A minibinder against the YlbF/YmcA control of competence regulator ComK from Clostridiaceae

Target sequence: MSLESQISNLVAAIKETNEFKEFKKAKVSINEYEDLSEEIESFQEKQMKLYNMNIQDEKAKALSLELNRSFMKLSRIPEVHKLLNSGKAFNDMMFKVYKTIGDLLDSEFKK

Starting design: MSEAERALRELVEASDRVIRGEAPPGEAFDAYMRALRVFEEQGRSLEELFERAYAEGLPSPPPISGSLRELAAFFAALRRLREQ

Co-folded model of the target and the binder:
């Protein structure tokens, strides 16, 4: 059985998990709220801008405070809360998948 | 050490583990949310928390949505910022 075929089987299995289904459902739900979707996209754009700034710049500190305040406001919206929690669960699951693969391969290299 | 100081210390330590790939990203998220609650419960300024996190090299709140690739990019960017 090819490596590509086994990867496809893994992806199919991931898509059947509750973590994947809940995260996807939350993403779809957010998209039905145009203003909220735009606010989240604006937040994400500002996060990327901050990551490319020099943290010694006073403007970076101001943007940081703005983002933290925005996060608090957004995180209290029920649909965003669901998106955050389902995203956390999915990404924690994926972290374990990648870590298990890495640990098994590391073990084989030590044999 | 006060509860607020412990919550901030835990935020920094959990974030460090996540950045090093030693813990799932949810540990940093949970620590951030705990720090918010503790600062509010103790009547401390949230601006104080955000400024102190900034000084520790944690300028951004958690991502609101993201695939693992987006999270990896986020943590790589954060590592570069802390090395400045």
């Amino acid at each position: 059985m090819s490596l590509e075929s086994q990867i496809s089987n893994l992806v199919a299995a991931i898509k059947e998990t509750n973590e994947f289904k809940e995260f996807k459902k939350a993403k779809v739900s957010i998209n039905e709220y145009e203003d909220l979707s735009e606010e989240i996209e604006s937040f994400q754009e500002k996060q990327m801008k901050l990551y490319n700034m020099n943290i010694q710049d006073e403007k970076a500190k101001a943007l940081s405070l703005e983002l933290n305040r925005s996060f608090m406001k957004l995180s209290r919206i029920p649909e965003v809360h669901k998106l955050l929690n389902s995203g956390k669960a999915f990404n924690d699951m994926m972290f374990k998948v990648y870590k298990t693969i890495g640990d098994l391969l590391d073990s084989e290299f030590k044999k | 050490m006060s509860e607020a100081e412990r919550a901030l210390r835990e935020l920094v330590e959990a974030s460090d583990r996540v950045i090093r790939g030693e813990a799932p990203p949810g540990e940093a998220f949970d620590a951030y949310m705990r720090a918010l609650r503790v600062f509010e419960e103790q009547g401390r300024s949230l601006e104080e928390l955000f400024e102190r996190a900034y000084a520790e090299g944690l300028p951004s709140p958690p991502p609101i949505s993201g695939s693992l690739r987006e999270l990896a990019a986020f943590f790589a960017a954060l590592r570069r910022l802390r090395e400045q």

The site is mostly helical. The binder's loop around positions 59 to 66 lies across target Q47, N68 and F71, with I64 among hydrophobic side chains. Binder helices 2, 3 and 4 flank it, reaching target Y51, I55, R69 and the stretch from K88 to Y98. All structures and effects described here come from computation, not experiment. Mutated positions always belong to the binder.

The first mutant combines E to D at position 47 with S to G at position 65, and is predicted to bind more strongly than the starting design. The shorter acid in helix 3 keeps its salt bridge with target R69. Loop glycine trades serine's contacts with target Q44 and L83 for a backbone hydrogen bond to K27, perhaps through its greater flexibility. Both mutations are kept.

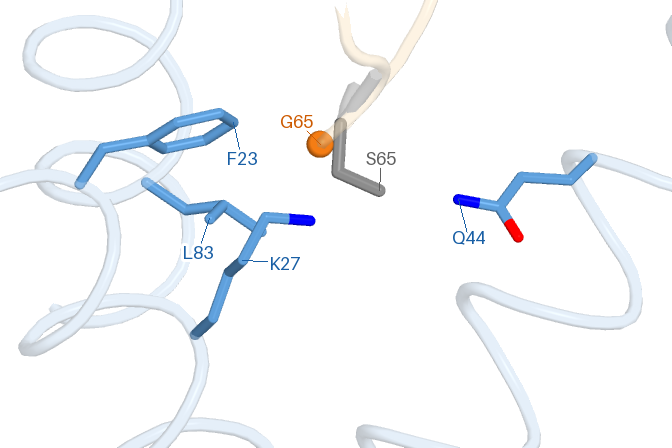
S to G at position 65 beside target F23, K27, Q44 and L83, with the old side chain gray, the new one orange and target residues blue. Only one of the repeated predictions is pictured each time, with dashes for its possible hydrogen bonds; the description keeps to bonds found in a majority of the models.

If G to F at position 57 and A to Y at position 77 are made, binding is likely to be far poorer. The loop phenylalanine rests on target I55, and the helix 4 tyrosine reaches target L50 as well as Y51. Added contact does not explain the decline, though these small residues may leave little room for rings.

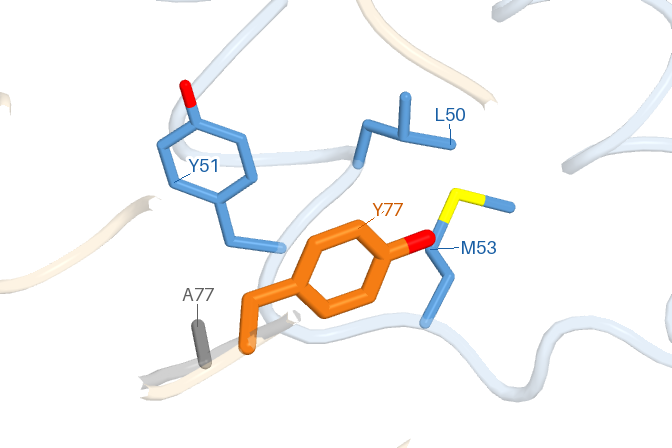
A to Y at position 77 with target L50, Y51 and M53.

With E to D at position 40 and L to D at position 81, predicted binding ends up about as before. Helix 2 loses its salt bridge to target R76, which seems dispensable, while position 81 only grazes the target either way. Neither mutation is kept.

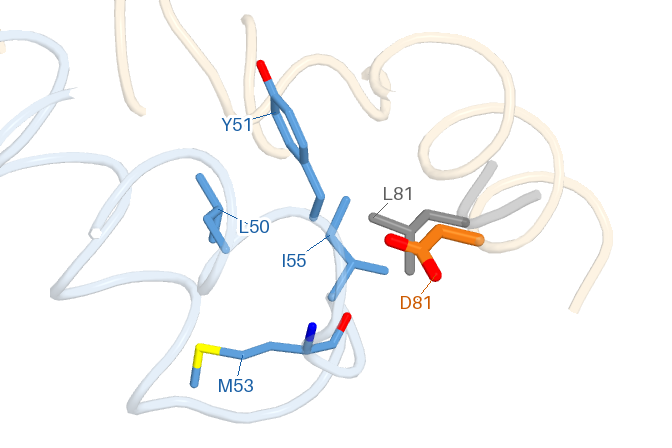
L to D at position 81 with target L50, Y51, M53 and I55.

In the modelling, L to I at position 68 with L to V at position 71 appears to boost binding. Both lie in helix 4. Where leucine met only target M94 in the best design so far, isoleucine also reaches F90 and Y98 and makes a backbone hydrogen bond to N91. Valine stays against target N91. The branched pair may fit this largely hydrophobic patch better, and both carry forward.

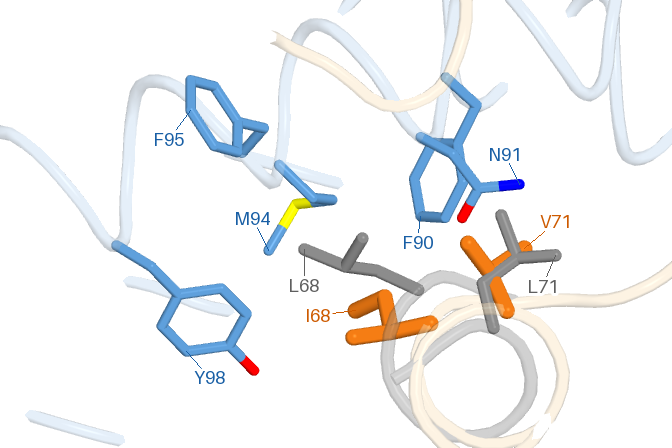
L to I at position 68 and L to V at position 71 with target F90, N91, M94, F95 and Y98.

The mutant with E to H at position 51 and P to L at position 62 is predicted to bind much more weakly than the best design so far. Histidine keeps target L65 but loses K61, whose charge suits glutamate. The loop leucine gives up proline's backbone hydrogen bond to target Q47 and its firm seat on F71. Either change could be responsible.

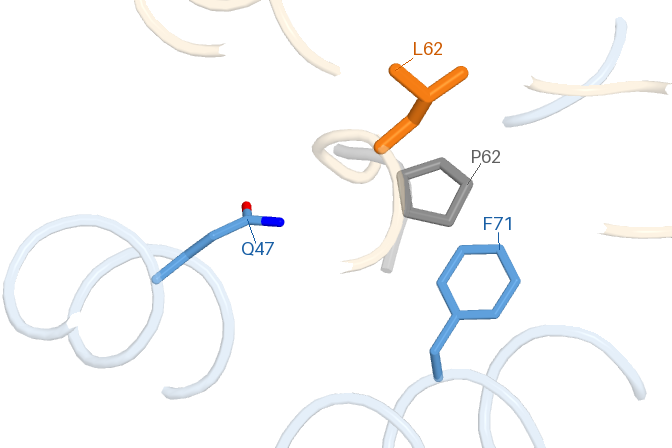
P to L at position 62 with target Q47 and F71.

Should M to W at position 33 accompany S to P at position 60, binding is expected to be far poorer. Tryptophan in helix 2 keeps target F71 and adds S75. Proline touches target Y51 but lacks a hydroxyl, and serine's hydrogen bond to Q47 disappears, a plausible cost.

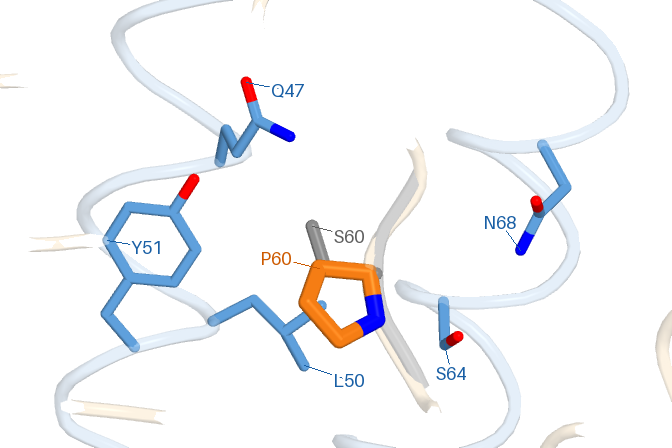
S to P at position 60 with target Q47, L50, Y51, S64 and N68.

As for P to R at position 61 and V to L at position 71, the binder ends up with much worse predicted binding. Arginine hydrogen bonds to target N68 but abandons F43 and L67, and neighboring loop contacts loosen. Leucine meets target N91 just as valine does, so suspicion falls mainly on placing a long, charged side chain in proline's hydrophobic niche.

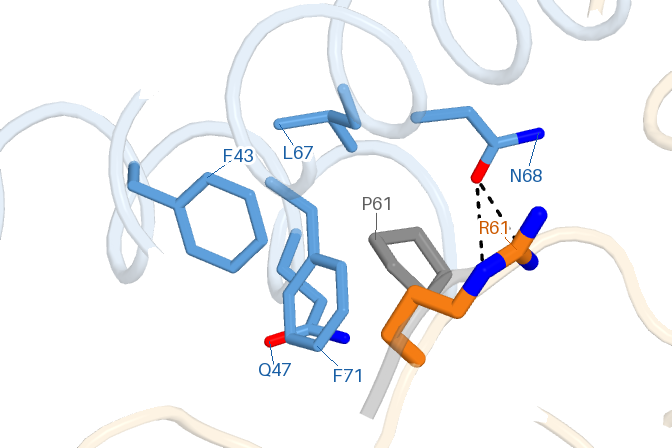
P to R at position 61 with target F43, Q47, L67, N68 and F71.

Computationally, P to M at position 61 with P to V at position 62 appears to compromise binding severely. Methionine retains target Q47 and F71 but loses F43, L67 and N68, while valine merely brushes Q47. Hydrophobicity alone seems insufficient, perhaps because the prolines also shape the loop.

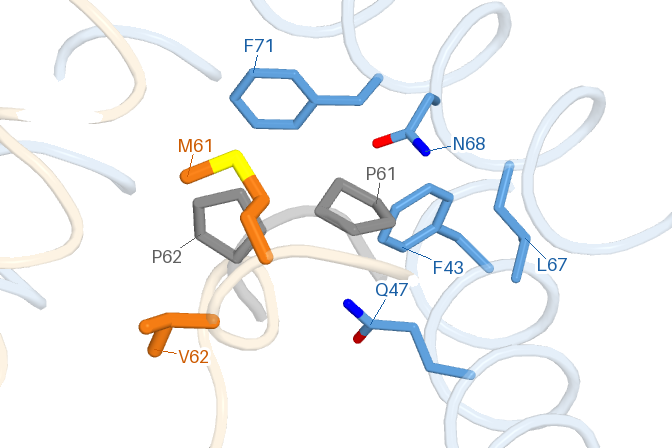
P to M at position 61 and P to V at position 62 with target F43, Q47, L67, N68 and F71.

A mutant carrying P to L at position 24 and P to M at position 62 is predicted to bind as strongly as the best design so far, which stays unchanged. Leucine, just before helix 2, keeps target D92 and F95 and adds K96. Methionine loses the bond to target Q47 but stays on F71, which may matter more here than proline itself.

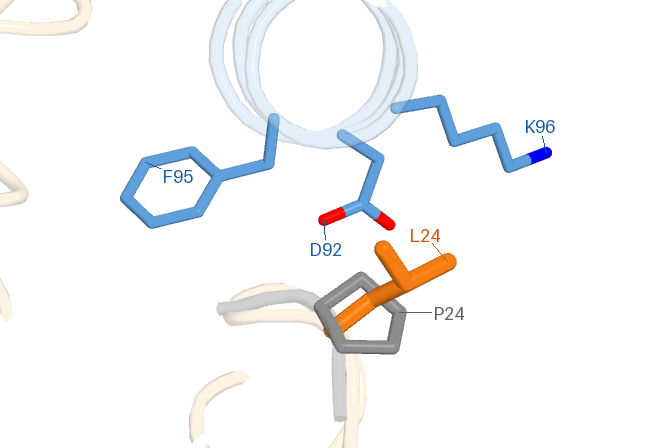
P to L at position 24 with target D92, F95 and K96.

If P to R at position 25 and M to L at position 33 are introduced, binding is likely to be much poorer. At the start of helix 2, arginine exchanges close contact with target N91 and F95 for a backbone hydrogen bond to D92. Leucine still meets target F71, making the lost proline contacts the likelier cause.

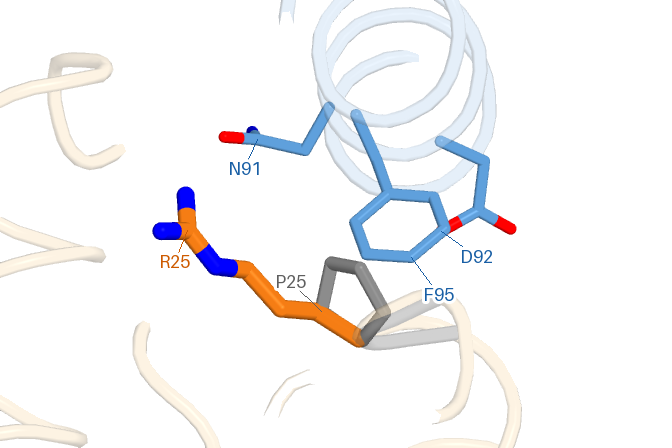
P to R at position 25 with target N91, D92 and F95.

For Y to Q at position 32 and E to Y at position 40, predicted binding comes out worse. In helix 2, glutamine loses both tyrosine's hydrogen bond to target N68 and its contact with F71. Position 40 loses target R76, but that was tolerated earlier, which points tentatively to position 32.

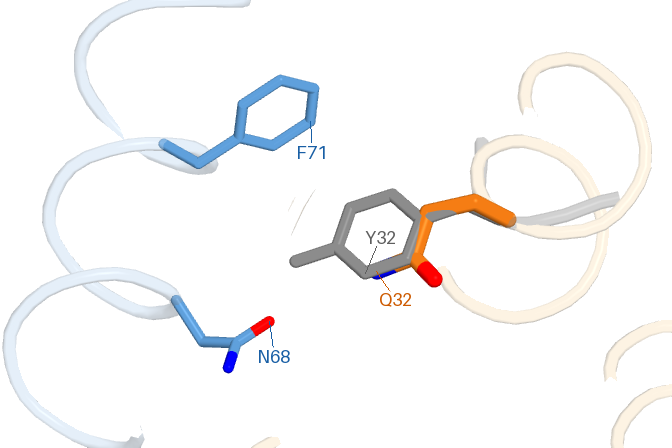
Y to Q at position 32 with target N68 and F71.

The calculations suggest that F to A at position 50 with Y to R at position 54 sharply compromises binding. Helix 3 sheds two aromatic rings. Alanine keeps target N68 but not R69. Arginine retains a hydrogen bond to the target I55 backbone but loses the one to K61, along with tyrosine's broad fit against I55, A60 and S64.

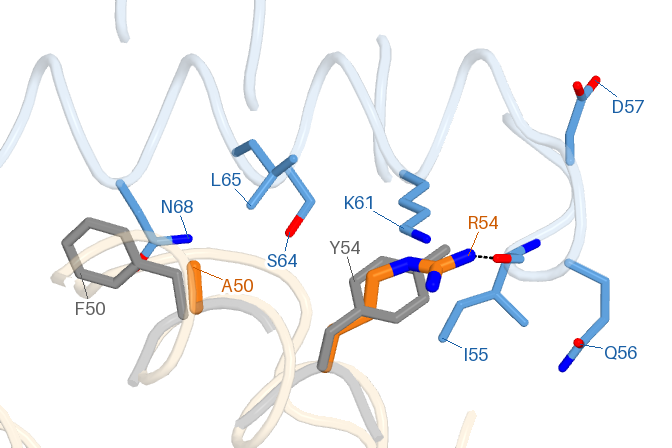
Y to R at position 54 and F to A at position 50 with target I55, Q56, D57, K61, S64, L65 and N68.

The pairing of Y to R at position 32 and R to K at position 80 is predicted to match the best design so far and is not kept. Arginine loses target F71 but, unlike glutamine, preserves the hydrogen bond to N68, suggesting that this bond matters more than the ring. Position 80 in helix 4 goes from marginal contact to none that persists.

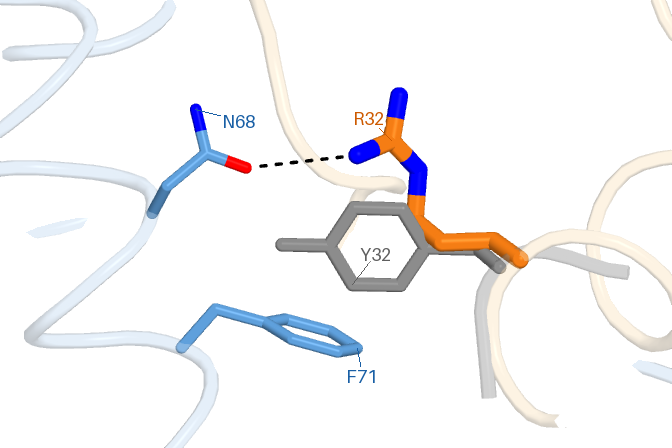
Y to R at position 32 with target N68 and F71.

If P to L at position 61 joins F to K at position 74, binding is likely to be poorer. Leucine keeps target F43 and F71 but loses L67 and N68. Lysine in helix 4 stays on target Y51 and adds hydrogen bonds to Q44 and Q47, which may not make up for the altered loop.

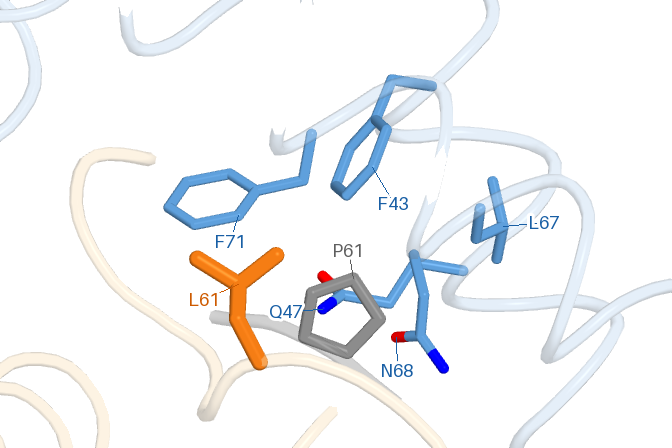
P to L at position 61 with target F43, Q47, L67, N68 and F71.

With P to F at position 59 and F to H at position 74, the binder ends up with better predicted binding. The loop phenylalanine leaves target L50 for I55, keeping the backbone hydrogen bond to S64 but not N68. Histidine still lies against target Y51 and now hydrogen bonds to it, as a polar ring can. Either may supply the gain, and both carry forward.

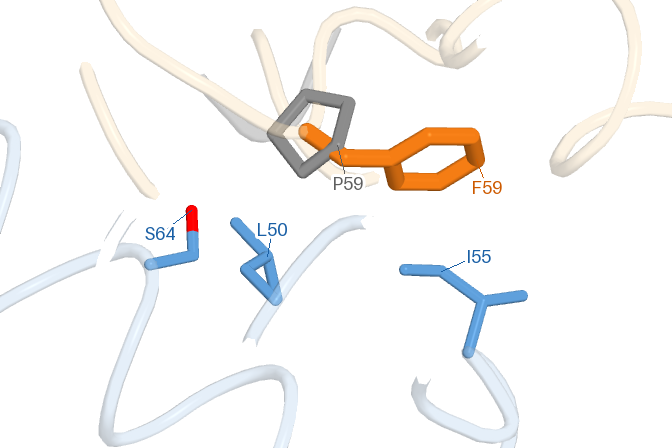
P to F at position 59 with target L50, I55 and S64.

In the models, Y to N at position 54 with P to S at position 61 appears to weaken binding. Asparagine replaces tyrosine's extensive contacts with a hydrogen bond to target S64, and serine loses target F43 and L67. Small polar residues probably leave both sites underfilled.

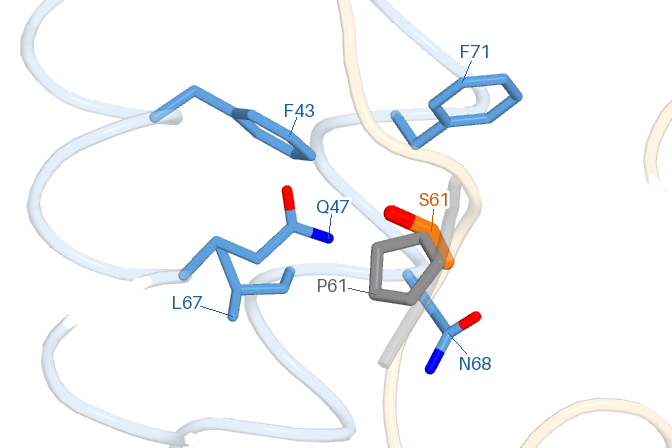
P to S at position 61 with target F43, Q47, L67, N68 and F71.

The mutant with P to N at position 24 and F to N at position 50 is expected to bind about as strongly as the best design so far, and is set aside. N24 stays on target F95 and hydrogen bonds to D92. N50 loses target R69 but keeps N68, meets L65 and hydrogen bonds to S64. Polar contacts can apparently substitute for both rings.

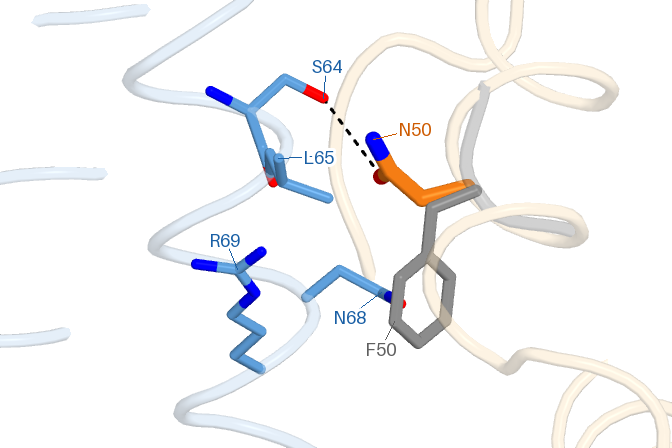
F to N at position 50 with target S64, L65, N68 and R69.

If P to S at position 62 and L to Y at position 81 are made, binding is likely to be far poorer. Serine scarcely reaches target F71, and neighboring binder P61 loses target F43 and L67. Tyrosine leaves target Y51 and hydrogen bonds to the backbone of L50 and M53, while binder F59 loses target I55. The new bonds seem not to offset a looser loop.

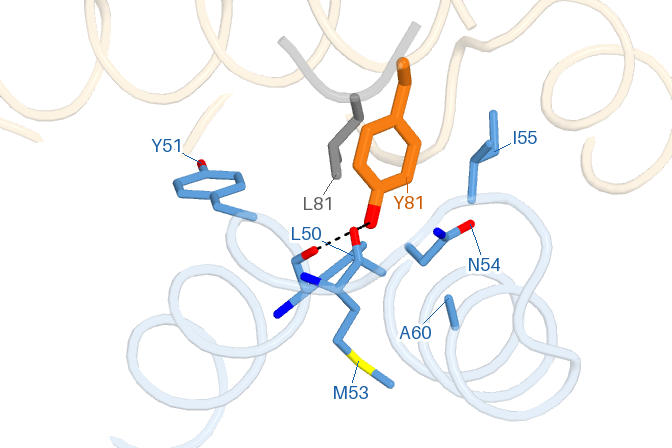
L to Y at position 81 with target L50, Y51, M53, N54, I55 and A60.

As for G to R at position 21 and E to S at position 51, predicted binding is about as before, and neither is kept. Loop position 21 remains at the fringe of target F95. Serine gives up glutamate's close contacts with target K61 and L65, so these look dispensable, shifting suspicion for the earlier histidine mutant toward its leucine at position 62.

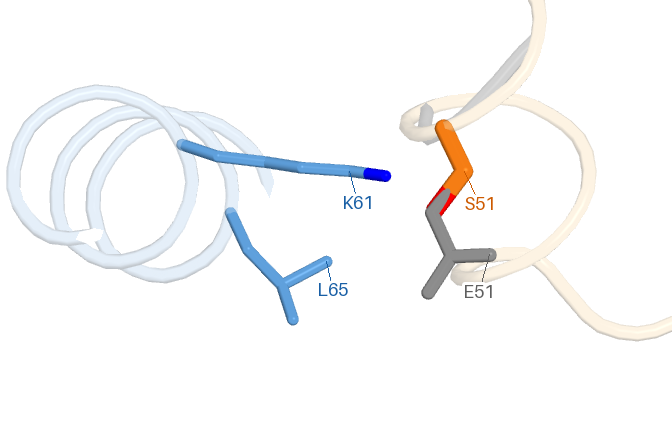
E to S at position 51 with target K61 and L65.

The best design overall carries D47, F59, G65, I68, V71 and H74. It is predicted to bind far better than the starting design, with a confidently modelled interface.

Final design: MSEAERALRELVEASDRVIRGEAPPGEAFDAYMRALRVFEEQGRSLDELFERAYAEGLFSPPPIGGSIREVAAHFAALRRLREQ

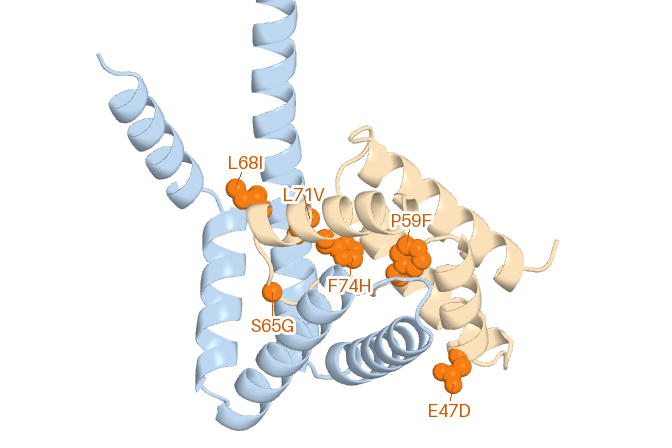
The final complex, with the target pale blue, the binder pale orange and side chains that differ from the start as orange spheres.

The predictions favor a closely fitted central loop, though paired mutations make individual assignments tentative. Binder P61 belongs against target F43, L67, N68 and F71, as every mutant replacing it fares worse. Position 62 should maintain contact with target F71, as proline and methionine do, and S60 should keep its hydrogen bond to Q47. Binder I64 fills a hydrophobic pocket but is untested.

Around the loop, the models favor binder Y54 along target I55 to S64, P25 against target N91 and F95, and a residue at position 32 that hydrogen bonds to target N68. The predicted gains come in pairs: a short acid at 47 with glycine at 65, branched hydrophobic residues at 68 and 71, and phenylalanine at 59 with histidine at 74. Binder positions 21, 24, 40, 50, 51 and 80 each accept at least one alternative. The predictions discourage adding rings at 57 and 77 together, and trading snug nonpolar contacts at 25, 54 or 61 for charged or small polar side chains, even when new hydrogen bonds appear.